The target is an ABM domain-containing protein from Cupriavidus.

Target sequence: MIKEIAQITIKPGMDKQFEHGVSQATPLFLRSHGCHGVQLFRSIEQPDQYTLVVDWETVDDHMVLFRESPEFQQWRGLVAETFAAPPHVHHESKVL

Starting antibody Fv, with heavy (HC) and light (LC) chains each numbered sequentially: VH: EVTLKESGPALVKPTQTLTLTCTFSGFSLSTNIVSVGWIRQPPGKALEWLANIHYRDYKRYNPSLKNRLTISKDTSKNQVVLTMTNMDPVDTATYYCARIPYGKFDVWGQGTMVTVSS VL: DIQMTQSPSSLSASVGDRVTITCLASEDIAFELAWYQQKPGKAPKLLIYATIYLQSGVPSRFSGSGSGTDYTLTISSLQPEDFATYYCQQYFKLPPTFGGGTKVEIK

Predicted starting complex, target first:
Amino acid sequence: MIKEIAQITIKPGMDKQFEHGVSQATPLFLRSHGCHGVQLFRSIEQPDQYTLVVDWETVDDHMVLFRESPEFQQWRGLVAETFAAPPHVHHESKVL
Amino acid sequence: EVTLKESGPALVKPTQTLTLTCTFSGFSLSTNIVSVGWIRQPPGKALEWLANIHYRDYKRYNPSLKNRLTISKDTSKNQVVLTMTNMDPVDTATYYCARIPYGKFDVWGQGTMVTVSS
Amino acid sequence: DIQMTQSPSSLSASVGDRVTITCLASEDIAFELAWYQQKPGKAPKLLIYATIYLQSGVPSRFSGSGSGTDYTLTISSLQPEDFATYYCQQYFKLPPTFGGGTKVEIK
């Protein structure tokens, strides 16, 4: 089990649109092979910045299977307009 | 240091099958989360992606060439092999192999020129 | 397939000039764009990925920008070694596709 960590900066005034898009996209993630959870966090210090955390069984479930799926295209269609900059994406494993 | 090198015939006759081997070092398709793939460039023309193989053996092919391409790997030899059937003079190009971390081609081989003619 | 259109197809510039190259995608590629440099007889070399991130070892005079369908490579002060052909490539959707290239020549 690994975590996708996506750090996302949103255009001014588009925070509600982004949050709604992520809510609509949650089923797209959860029905994807190897996905076990989706959480969205908003930075307190910099409210235009969010962290999306997605639980995957493997990095490949995210970076190959999901990215090549129709679900990925639908996900980006819901949110990509709101991005102020490219998301910074990396993967972590839980150690404690 | 990561390196890749293409090997195969420089000349192929029309209808024959081309087999190209990519031998790489500085990474492994058994432990590294990457793909290796093939790109070609006809003389003076744009780059065209052909195929990828992932360390977990996921294979992807250019849809326009899908029926002609086969990609495989031998992880113990650090090799990836591309086979392209029914070669035609329009397939004359430089063929590159490259390391592919998630869709971008970060390290390329030097390329091998393949000419298809009678 | 996503079509990538580069402009200009060629340009002439002097050492020290600021150079910009444009890449237009036929649909939104959400920053999933790379830039490559290719010199005659050589393989392409990755310069930039995800629109803005420099590959290790690439000089800081190279920068990328853009969003949606419109992307730009900028060389802030052209050096003699920068005379080459530049390609953009999207990796948002299979198949990955390349632009037609922009040849940067000495004036």

All structures and binding outcomes here are predicted, and none is measured.

The first mutant is LC Y53R, in CDR-L2, where the tyrosine only grazes target P86 and H88. This substitution is predicted to favor binding strongly, and the mutant becomes the current lead. The arginine hydrogen-bonds to the target backbone at P86 and P87, and both hydrogen-bonds to and rests against H88. Its reach and multiple donors probably satisfy acceptors that the tyrosine leaves unused.

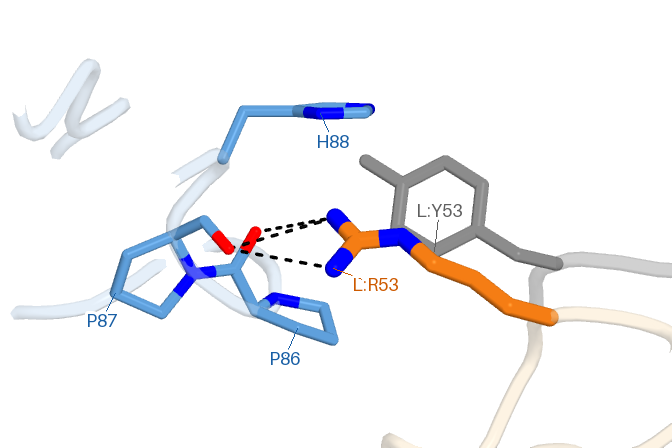
LC Y53R beside target P86, P87 and H88, with the old side chain gray, the new one orange and target residues blue. Only one of the repeated predictions is pictured each time, with dashes for its possible hydrogen bonds; a bond that most other predictions lack is treated as absent in the text.

LC F31M replaces a CDR-L1 ring that lies against target F83, A85 and P86. The computed result is parity with the current lead, so the phenylalanine stays. Methionine keeps target A85 and P86 but loses F83, while LC A30 picks up target R76. A flexible hydrophobic side chain apparently covers enough of this loop.

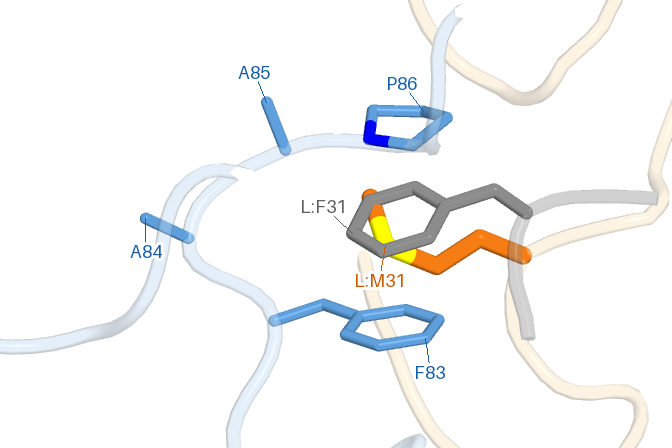
LC F31M with target F83, A84, A85 and P86.

In CDR-L3, LC F92Q changes a residue that packs against target F72, Q73 and R76 and makes a backbone hydrogen bond to Q73. The calculations indicate that it favors complex formation, and it is carried forward. The backbone bond survives, the ring's packing goes, and LC A30 now meets target R76. The contacts do not readily explain the gain, though an amide may suit these largely polar neighbors better.

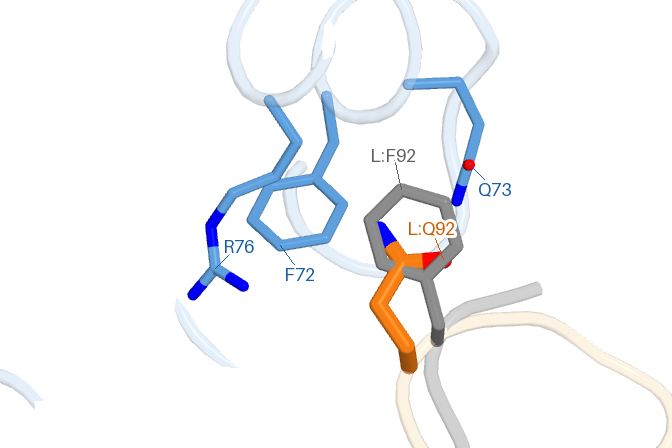
LC F92Q with target F72, Q73 and R76.

LC F31G removes the side chain that covers target F83, A85 and P86. This mutant likely ranks far below the current lead as a binder and is dropped. The model cannot place the antibody reliably, so there are no new contacts to read. Glycine presumably leaves the nonpolar patch bare and may also loosen CDR-L1.

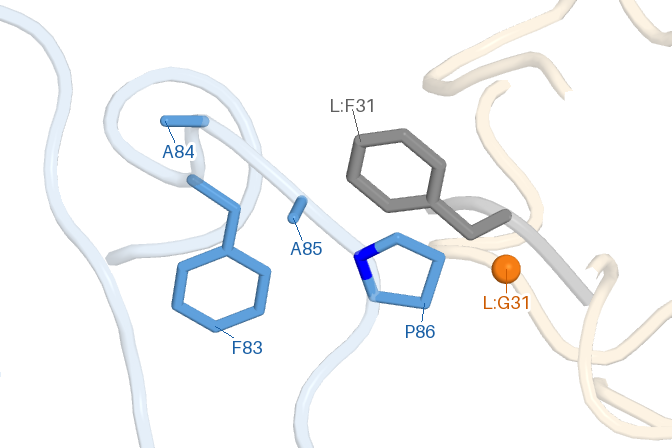
LC F31G with target F83, A84, A85 and P86.

Next door, LC A30E puts an acid where alanine touches target R76. Predicted binding deteriorates, and the alanine is kept. The glutamate forms a salt bridge with target R76 and packs against it and A80, so the contacts alone do not account for the loss. One possibility is that a carboxylate is costly so near LC E32, which already pairs with that arginine.

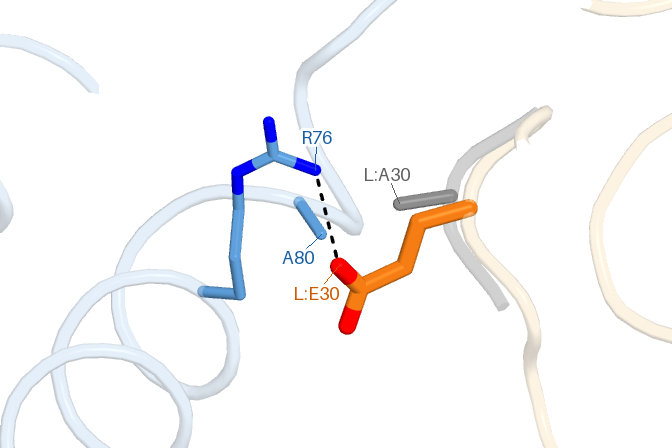
LC A30E with target R76 and A80.

LC I52K alters a CDR-L2 residue resting on target P86. The substitution is predicted to disfavor binding and is not retained. Lysine still reaches the proline, and HC H54 gains contact with target D60. A branched hydrocarbon is probably a better partner for the proline ring than a flexible, charged chain.

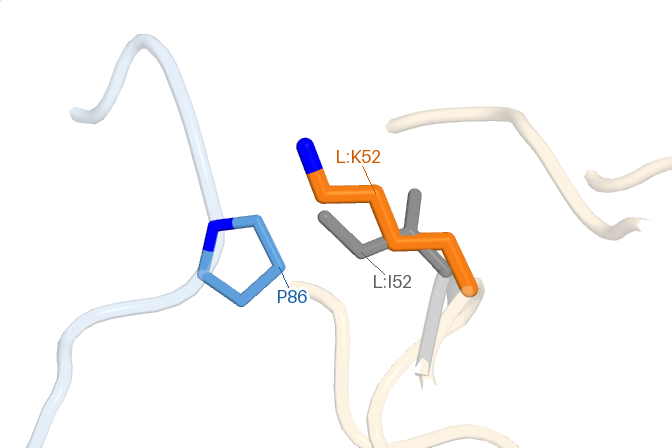
LC I52K with target P86.

HC K104L changes a CDR-H3 lysine that has no persistent contact with the target. Modelled binding comes out level with the current lead, which stands. Leucine finds no regular partner either, suggesting that the interface is largely indifferent to the charge here.

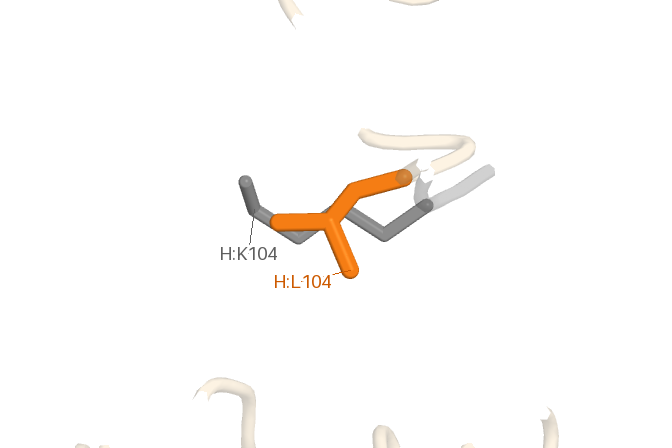
HC K104L, with no target residue near enough to draw.

LC E32Q neutralizes the CDR-L1 glutamate that forms salt bridges with target R67 and R76. The calculations indicate that this strongly disfavors complex formation, so the glutamate stays. No dependable binding geometry emerges. Because glutamine is nearly the same size, the negative charge is very likely what these arginines require.

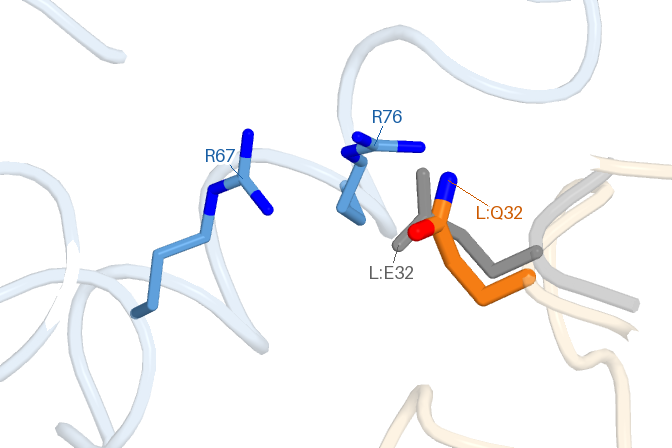
LC E32Q with target R67 and R76.

LC R53K exchanges the arginine that, in the current lead, hydrogen-bonds to the target's P86 backbone and to H88, against which it also packs. With lysine, the antibody is expected to rank far lower as a binder, and arginine is retained. The mutant's placement on the target is uncertain. Positive charge alone seems insufficient, probably because lysine lacks the flat guanidinium group that can span several acceptors.

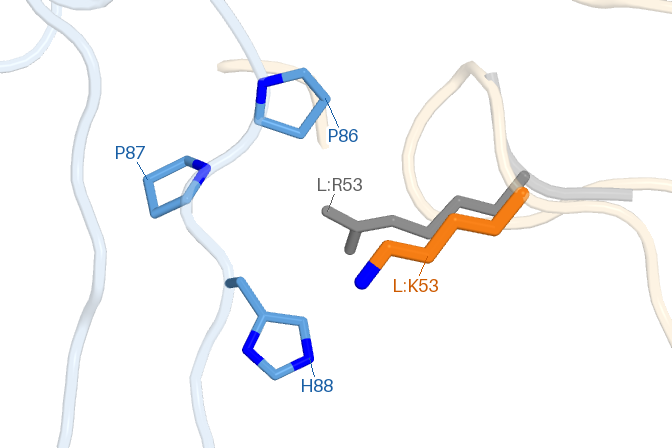
LC R53K with target P86, P87 and H88.

HC Y102D replaces a CDR-H3 tyrosine lying against target M63. Predicted binding improves, and this mutant becomes the current lead. Aspartate keeps the methionine contact and adds a salt bridge to target R67. The likely benefit is better charge matching beside that arginine, with little packing given up.

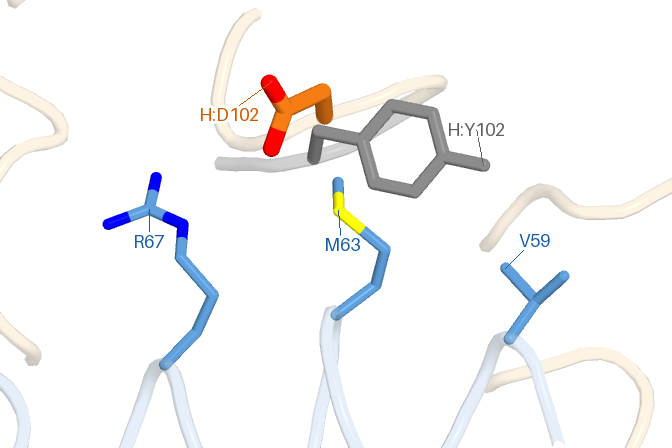
HC Y102D with target V59, M63 and R67.

LC A30Q returns to the alanine beside target R76. Its predicted influence on binding is neutral, and it is not adopted. Glutamine hydrogen-bonds to target R76 and packs against it and A80. Elsewhere, LC Y91 and LC Q92 gain backbone hydrogen bonds to target R67 and HC R56 settles against target D60, but HC D102 loses its salt bridge. These changes may cancel, and the contrast with LC A30E suggests that this position tolerates length better than negative charge.

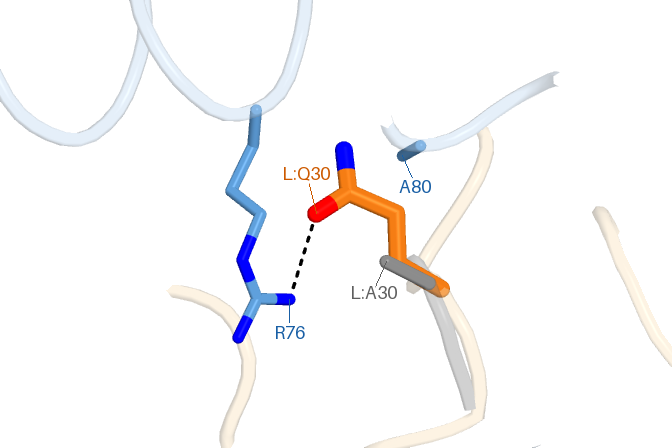
LC A30Q with target R76 and A80.

In CDR-H2, HC R56Y replaces an arginine salt-bridged to target D60. The computed result is a tie with the current lead, so the arginine remains. Tyrosine packs against the aspartate, while HC Y55 loses its hydrogen bond and packing there. LC Y91 and LC Q92 gain backbone hydrogen bonds to target R67, which may help offset the losses.

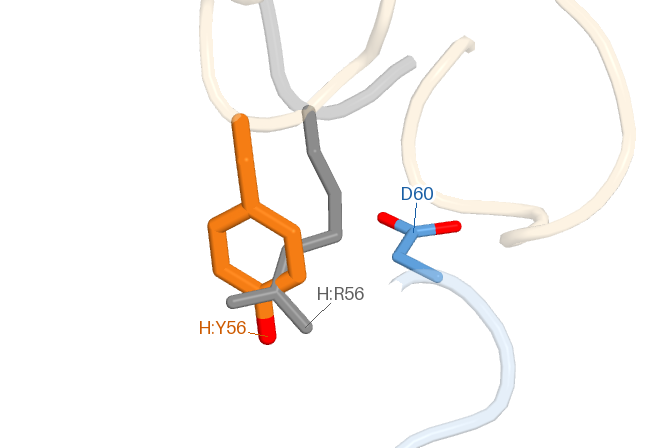
HC R56Y with target D60.

LC F31N puts a small amide in place of the ring on target F83, A85 and P86. The mutant likely ranks far below the current lead and is set aside. Its modelled complex is too uncertain to interpret. Taken with the methionine and glycine mutants, this points to a need for nonpolar bulk here.

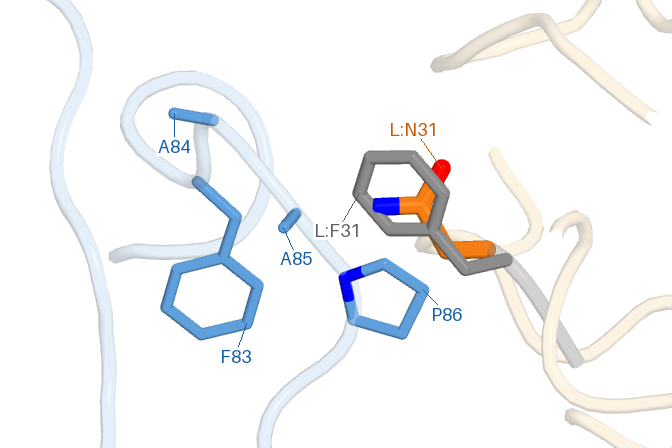
LC F31N with target F83, A84, A85 and P86.

HC Y55R changes the CDR-H2 tyrosine that hydrogen-bonds to and leans on target D60. Computed binding improves, and the substitution joins the current lead. The arginine forms a salt bridge with that aspartate, HC R56 now packs against it too, and LC F31 extends to target A84. A charged partner probably suits the carboxylate better than a neutral hydroxyl does.

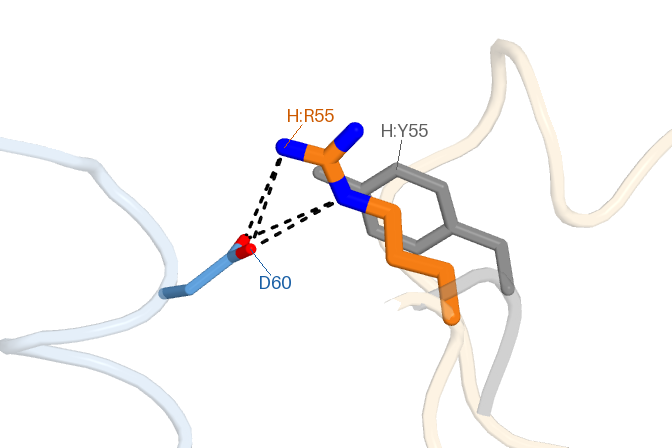
HC Y55R with target D60.

LC P96W replaces a CDR-L3 proline that makes no consistent target contact. The calculations indicate that it favors complex formation, and it is kept. The tryptophan only brushes target E68, which hardly explains the gain. It may instead support the loop or fill space between HC and LC.

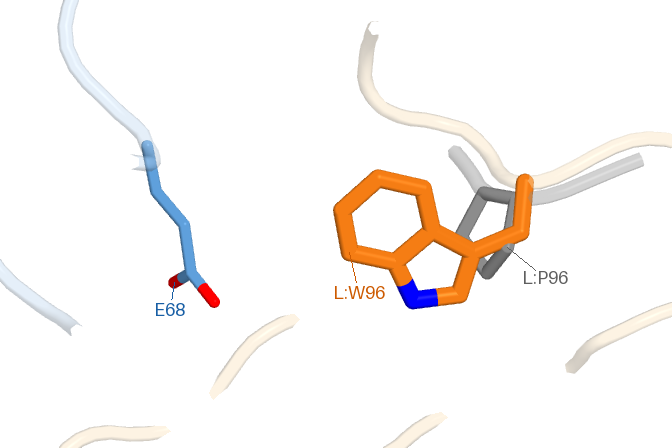
LC P96W with target E68.

The best design overall combines HC Y55R and Y102D with LC Y53R, F92Q and P96W. It is predicted to bind far better than the starting antibody, and its interface is modelled with confidence.

Its sequence: VH: EVTLKESGPALVKPTQTLTLTCTFSGFSLSTNIVSVGWIRQPPGKALEWLANIHRRDYKRYNPSLKNRLTISKDTSKNQVVLTMTNMDPVDTATYYCARIPDGKFDVWGQGTMVTVSS VL: DIQMTQSPSSLSASVGDRVTITCLASEDIAFELAWYQQKPGKAPKLLIYATIRLQSGVPSRFSGSGSGTDYTLTISSLQPEDFATYYCQQYQKLPWTFGGGTKVEIK

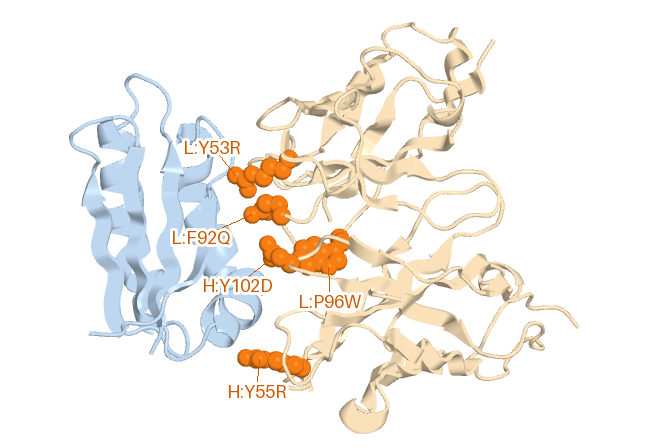
The whole final complex, with the target pale blue, the binder pale orange and side chains that differ from the start as orange spheres.

On the target's helices, the predictions favor well-placed complementary charges. Target R67 and R76 want an acid at LC 32, and aspartate at HC 102 gives R67 a further partner. Target D60 prefers arginine to tyrosine at HC 55, whereas HC 56 accepts either. Glutamine is preferred to phenylalanine at LC 92, beside target Q73. HC I33 on target V59, HC H54 and HC Y58 on V64, and HC R60 and LC L94 on E68 persist in the final model, although their importance is untested.

Along target residues 83 to 88, the predictions favor a large hydrophobic side chain at LC 31, isoleucine over lysine at LC 52, and arginine at LC 53 to engage the target backbone and H88. They also favor tryptophan at LC 96, perhaps indirectly. They argue most strongly against a small or polar residue at LC 31, neutralizing LC 32, or using lysine at LC 53. An acid at LC 30 is also best avoided, even though it makes a salt bridge in the model.